Q: What is the starting design, and how does it sit?

A: It is a 67-residue minibinder against a CheW-like domain-containing protein. Every structure and binding outcome here is a prediction, with no affinity measurement behind it.

Target: MGHAARRGRVPGEALHGRSAPGDRPAVPPVTTSLLDSSAAVRACVFALAGQPFAIDVTQVREVAIFEEWTTVPLAPPHLVGVANLRGDVVPIADARAVLGLPARGGARKVPTLIVEAEGFEVALVIDGDVSLEAFGGIVTLDASSPQPHARWALGFLPDGERLVPLLDPGRLLRALKEAQREEE

Starting binder: DIFERILAIVLSKFFPPTEGVNIPPPDLDDPEDQERVLARLSPEQRRVFRRIRRQLRRILNHFFPDR

In silico complex, binder last:
Amino acid sequence: MGHAARRGRVPGEALHGRSAPGDRPAVPPVTTSLLDSSAAVRACVFALAGQPFAIDVTQVREVAIFEEWTTVPLAPPHLVGVANLRGDVVPIADARAVLGLPARGGARKVPTLIVEAEGFEVALVIDGDVSLEAFGGIVTLDASSPQPHARWALGFLPDGERLVPLLDPGRLLRALKEAQREEE
Amino acid sequence: DIFERILAIVLSKFFPPTEGVNIPPPDLDDPEDQERVLARLSPEQRRVFRRIRRQLRRILNHFFPDR
């Protein structure tokens, strides 16, 4: 056990492990046309509408759960509201529609992942808990992939028999803005 | 103009954020009421108000069409 690839795994030595141990297994046989094994990444893994997604940990500031927020009159549906995060204003944004996911039911508490992209902090709505995981590489899929959320991903992370989209928060934020303007 | 009315409404529900600053909520559709509220703020409260307004304006510019 000489490799602390997963957070929380340690070789007889305390700290190179993180919240989750071990090496990530190789991509299952559904691997497509390209595998970029030089692109090791640590990511926050979360769910939206029961589907797994990831964001590079370097773009994540924290996890926050909002119990109160201020709605914005005439706002698009993906802008849930604005909230106070330690004296600063942050928008709460729901990217489900942009990702082609079913709408979220009403909830009293809104778990979010605070991401920074384009010089801008946004609280992205998530289903619930977030895990921090390490991945050995990014699988790149053909642009003709049938997965609609591939348009907003840097690539895919192997997770057992599944591929988890590694979302680009900057592209996602721009897509949220563009969805508004496309009303014409 | 409609953008500024939206900003004022959100500010009235959102401000003050922290620090224990107590500012009475203004009438949402009355610009003269907003000036009345500002006139009652201390220099410190006014500084916080302007910071929050700037942050909100930046956010709303991102999410609203043509802004």

The binder's first helix lies along the target's T70–L74 loop. Its third helix crosses the strands bearing target V82 and V89 and reaches toward F120.

Q: What does I6→L/I9→V/Q55→E do to the binder?

A: This variant is expected to be a weaker binder, so the start remains the incumbent. In helix 1, positions 6 and 9 slide from target L74 and P73 toward T70. In helix 3, Q55 hydrogen-bonds to target D88, whereas E55 sets a like charge beside it. Repulsion plausibly contributes.

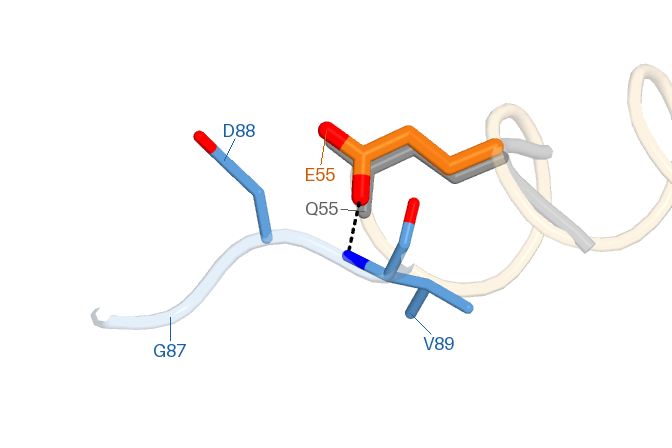
Q55→E near target G87, D88 and V89, with the old side chain gray, the new one orange and target residues blue. Here and below, any dashes link polar atoms that lie close in one sampled model; the description keeps to bonds found in a majority of the models.

Q: And T18→V/L56→I/R58→E?

A: It is predicted to bind more tightly and becomes the incumbent. Loop position 18 skims target G87 instead of N84. In helix 3, I56 keeps target V89 but loses V82, while E58 gives up arginine's hydrogen bond to the G119 backbone and only grazes F120. These thinner contacts don't explain the gain.

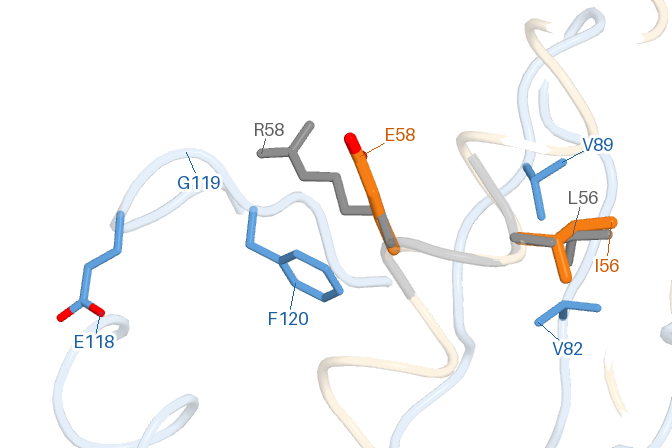
L56→I and R58→E near target V82, V89, G119 and F120.

Q: How does I2→M/F14→I/Q55→H/I59→N fare?

A: It brings a large predicted loss, with no reliable placement on the target. In the incumbent, I59 nestles against target V82, V89, V90 and P91, a greasy patch that probably suits asparagine poorly. The other edits also alter contact residues, so the cause is uncertain.

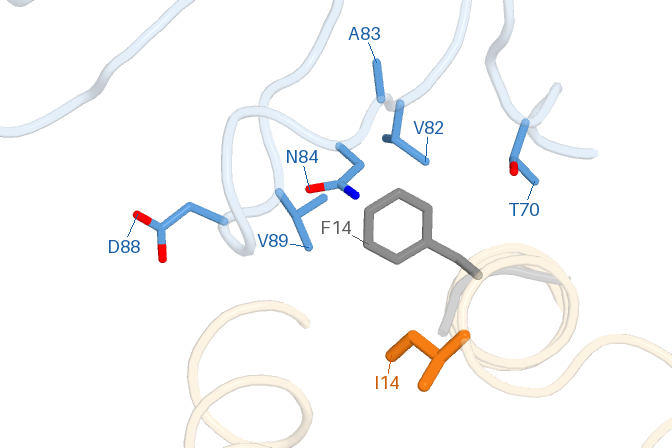
F14→I, overlaid on the earlier pose, near target V82, A83, N84 and V89.

Q: What about K13→R/F14→V/H62→A?

A: Predicted affinity is about unchanged, and the incumbent stays. R13 meets target T70 more fully than lysine does. The smaller V14 also touches T70, leaving the V82–N84 stretch and V89 that phenylalanine covers. In helix 3, A62 keeps target F120 but loses K177.

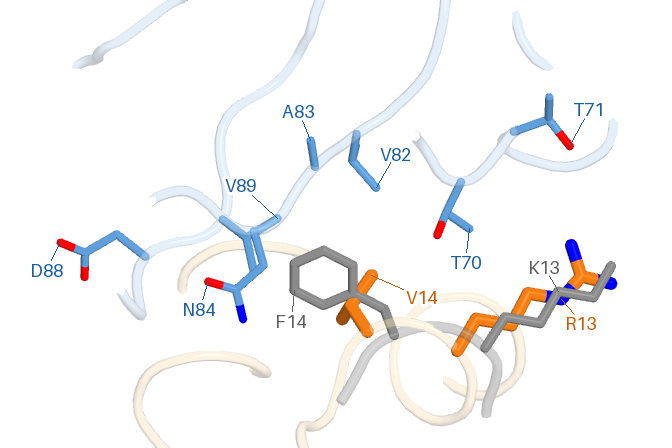
F14→V and K13→R near target T70, V82, N84 and V89.

Q: And A8→G/F14→V/H62→A?

A: This combination is expected to enhance affinity and is carried forward. V14 and A62 behave as before, and binder I6 adds a contact with target P73. The two variants differ only at positions 8 and 13, but neither alanine nor glycine at 8 steadily touches the target, so any effect there is presumably indirect.

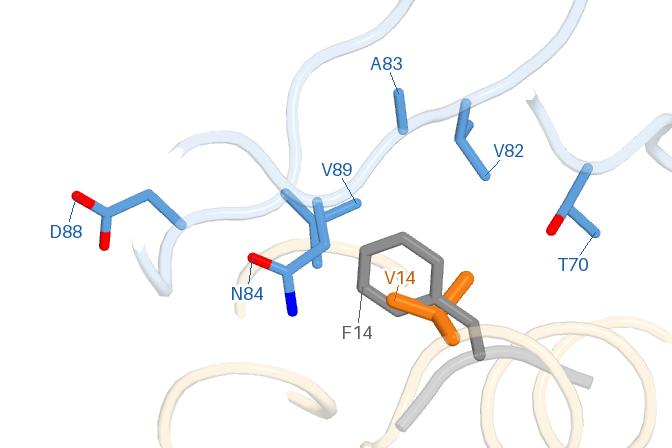
F14→V near target T70, V82, N84 and V89.

Q: What happens with V14→E/F64→E/P65→D?

A: The edits are predicted to be severely damaging, and the binding geometry becomes uncertain. Acids replace side chains that touch target T70, the V72–A75 loop and Q180, respectively. Swapping F64's ring, just past helix 3, for a charge against V72, L74 and A75 seems especially costly.

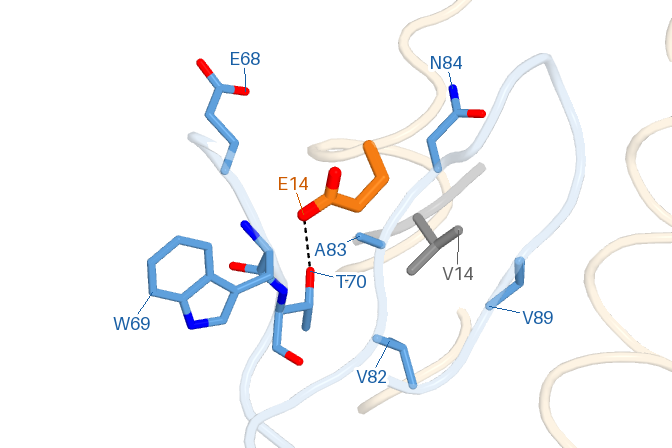
V14→E near target E68, W69 and T70.

Q: How about S42→T/I52→F/I56→L/N61→D?

A: These are predicted to be tolerated, with no real gain, and are not kept. In helix 3, F52 extends isoleucine's contact with target V89 to N84 and G87, while L56 trades V89 for V82. Positions 42 and 61 form no lasting target contact.

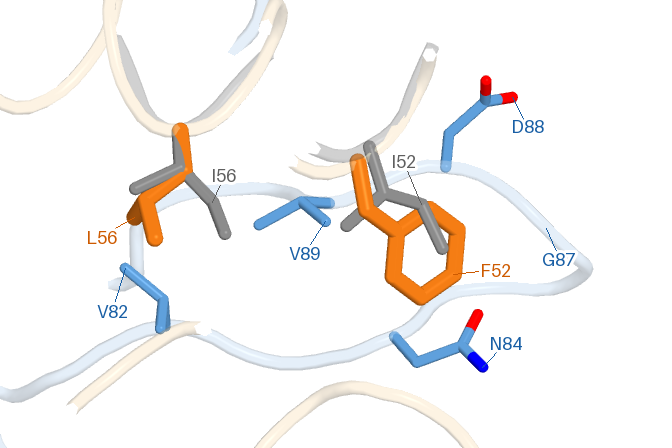
I52→F and I56→L near target V82, N84, G87 and V89.

Q: What comes of L60→Q/F63→D/P65→R?

A: The variant is expected to be a far weaker binder, with no dependable docked position. F63, at the end of helix 3, normally sits among target H78, L79, P91 and F120, where aspartate would probably bury a charge. The edits also disturb L60's light contact with target V72 and P65's contact with Q180.

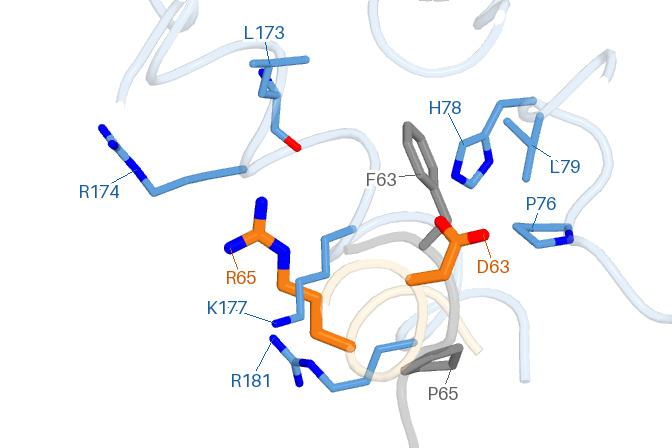
F63→D and P65→R, overlaid on the earlier pose, near target H78, L79 and K177.

Q: And I6→V/V14→N/E58→I?

A: That is a predicted loss. The shorter V6 only brushes target V72 and P73, where I6 rests on P73 and L74. N14 loses target T70, and binder V10 loses V72. I58 gains contact with target F120, but this and a few other new contacts apparently cannot offset the changes along helix 1.

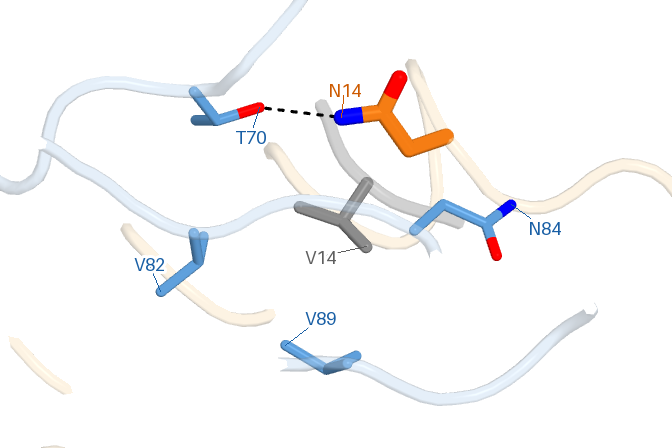
V14→N near target T70, V82, N84 and V89.

Q: What does R51→M/E58→D/F63→L do?

A: It is expected to reduce affinity sharply, and the model cannot place it with confidence. In helix 3, methionine cannot reproduce R51's salt bridge to target D88 or its hydrogen bond to the G87 backbone. Leucine may also underfill F63's site, while E58 has little contact to lose.

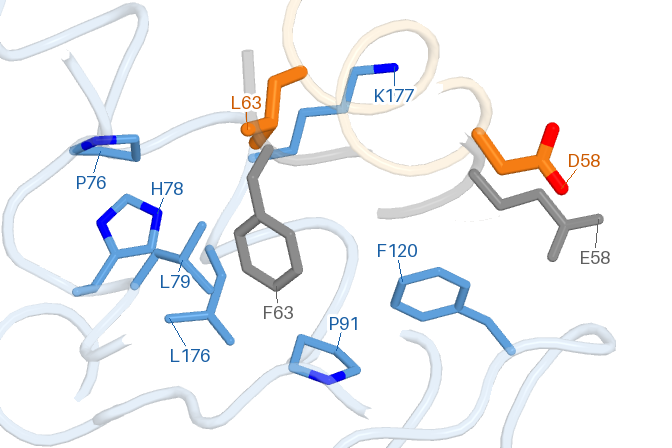
F63→L and E58→D, overlaid on the earlier pose, near target H78, L79, P91 and F120.

Q: What about K13→R/N22→P/I52→F/R57→E?

A: The set is predicted to be advantageous and becomes the incumbent. R13 maintains the contact with target T70, and F52 again spreads over N84, G87 and V89. Loop position 22 and helix position 57 have no steady target partner. The ring's wider coverage may help, but F52 and R13 each also appear in a neutral variant, so neither earns sole credit.

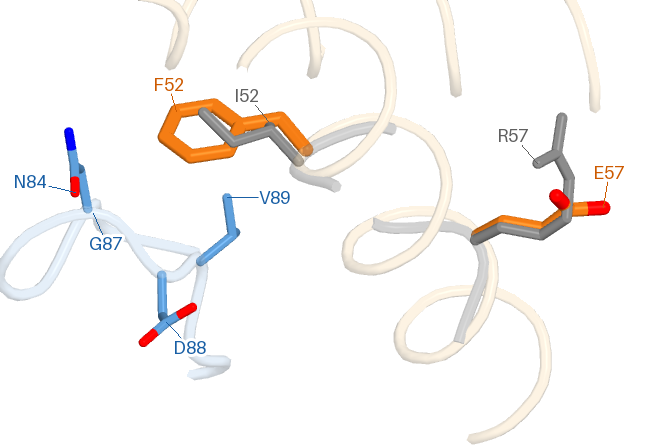
I52→F and R57→E, with target N84, G87, D88 and V89.

Q: And R13→E/V14→L/P16→R?

A: It is predicted to bind much more weakly. In the incumbent, R13 touches target T70, V14 now lies against A83, N84 and V89, and loop residue P16 grazes N84. None of their replacements holds a contact. The binder shifts, bringing its L7 and F15 onto the target but breaking R51's salt bridge to target D88.

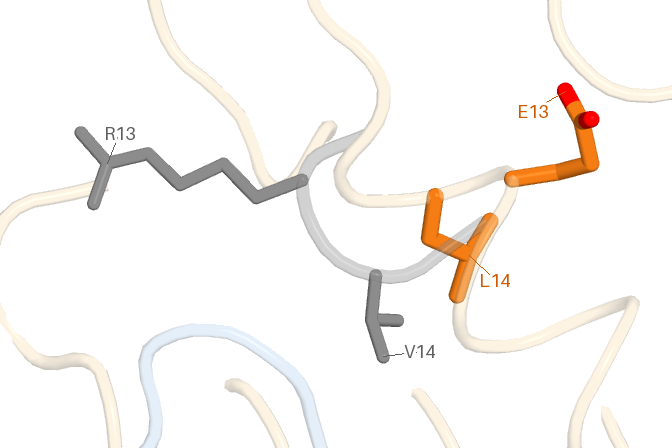
V14→L and R13→E, with the old binder overlaid on the new pose and no target residue near enough to draw.

Q: How does F52→N/I56→M/A62→T/F63→K fare?

A: The predicted loss is large, and no trustworthy complex emerges. All four edits fall on helix 3's contact face. Asparagine removes the ring over target V89, and lysine puts a charge into F63's largely hydrophobic site, which now includes target A93 and L176. Either could be responsible.

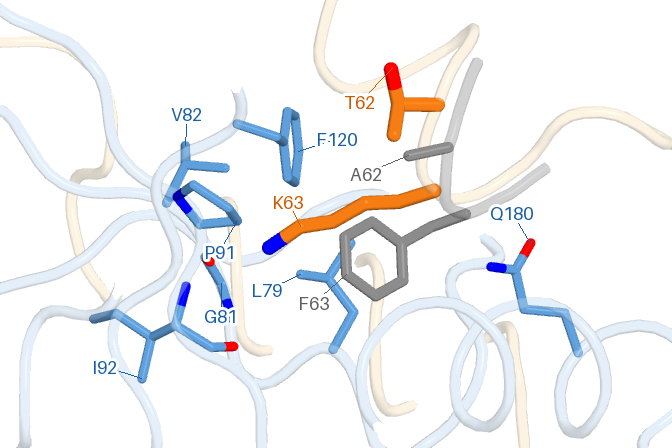
F63→K and A62→T, overlaid on the earlier pose, near target L79, P91 and F120.

Q: What happens with I6→R/P16→A/F63→T/F64→L?

A: This is expected to be a much weaker binder, again without a credible placement. Both neighbouring aromatic rings give way to smaller side chains, and arginine replaces I6 against target P73 and L74. Lost hydrophobic coverage is the likely explanation.

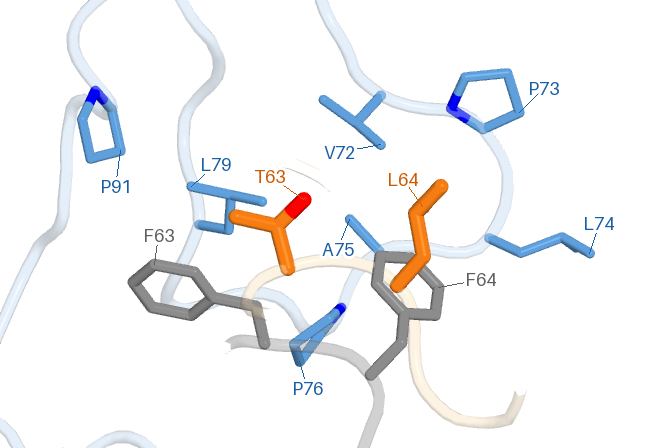
F63→T and F64→L, overlaid on the earlier pose, near target V72, L74, L79 and P91.

Q: And Q55→M/E58→R/A62→V?

A: It is predicted to bind more weakly. M55 touches target D88 and V89 but lacks glutamine's hydrogen bonds to D88 and the V89 backbone, which may account for the loss. R58 regains its bond to the target's G119 backbone, and V62, like alanine, meets F120.

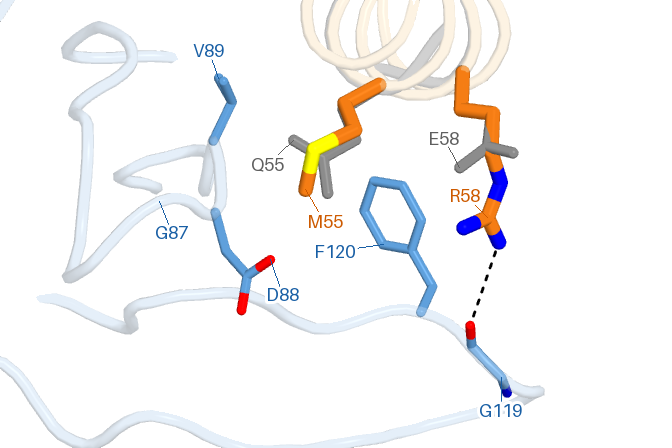
Q55→M and E58→R near target D88, V89, G119 and F120.

Q: Which design is best overall?

A: The incumbent, carrying A8→G/K13→R/F14→V/T18→V/N22→P/I52→F/L56→I/R57→E/R58→E/H62→A, is expected to be a far stronger binder than the start, with a confidently modelled interface.

Final binder: DIFERILGIVLSRVFPPVEGVPIPPPDLDDPEDQERVLARLSPEQRRVFRRFRRQIEEILNAFFPDR

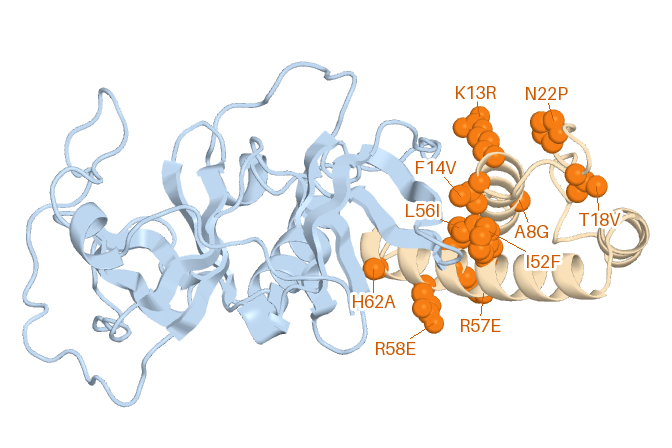
The final complex, with the target pale blue, the binder pale orange and side chains differing from the start as orange spheres.

Q: What does this target want from a binder?

A: The predictions favor a hydrophobic face with a polar anchor, though no edit is tested alone. Binder F52, I56 and I59 cover target V89 and its surroundings. F63 fills the site around target L79 and P91, while F64, I6 and V10 cover the V72–P76 loop. The anchor is binder R51, pairing with target D88, together with the hydrogen-bonding Q55.

The predictions also favor a long, basic side chain at binder position 13 and accommodate small nonpolar ones at 14 and 62, while extra contact at 58 appears unnecessary. They argue against an acid facing target D88, polar or charged residues at binder positions 14, 59, 63 and 64, and shrinking F63, whose every replacement comes with a large predicted loss.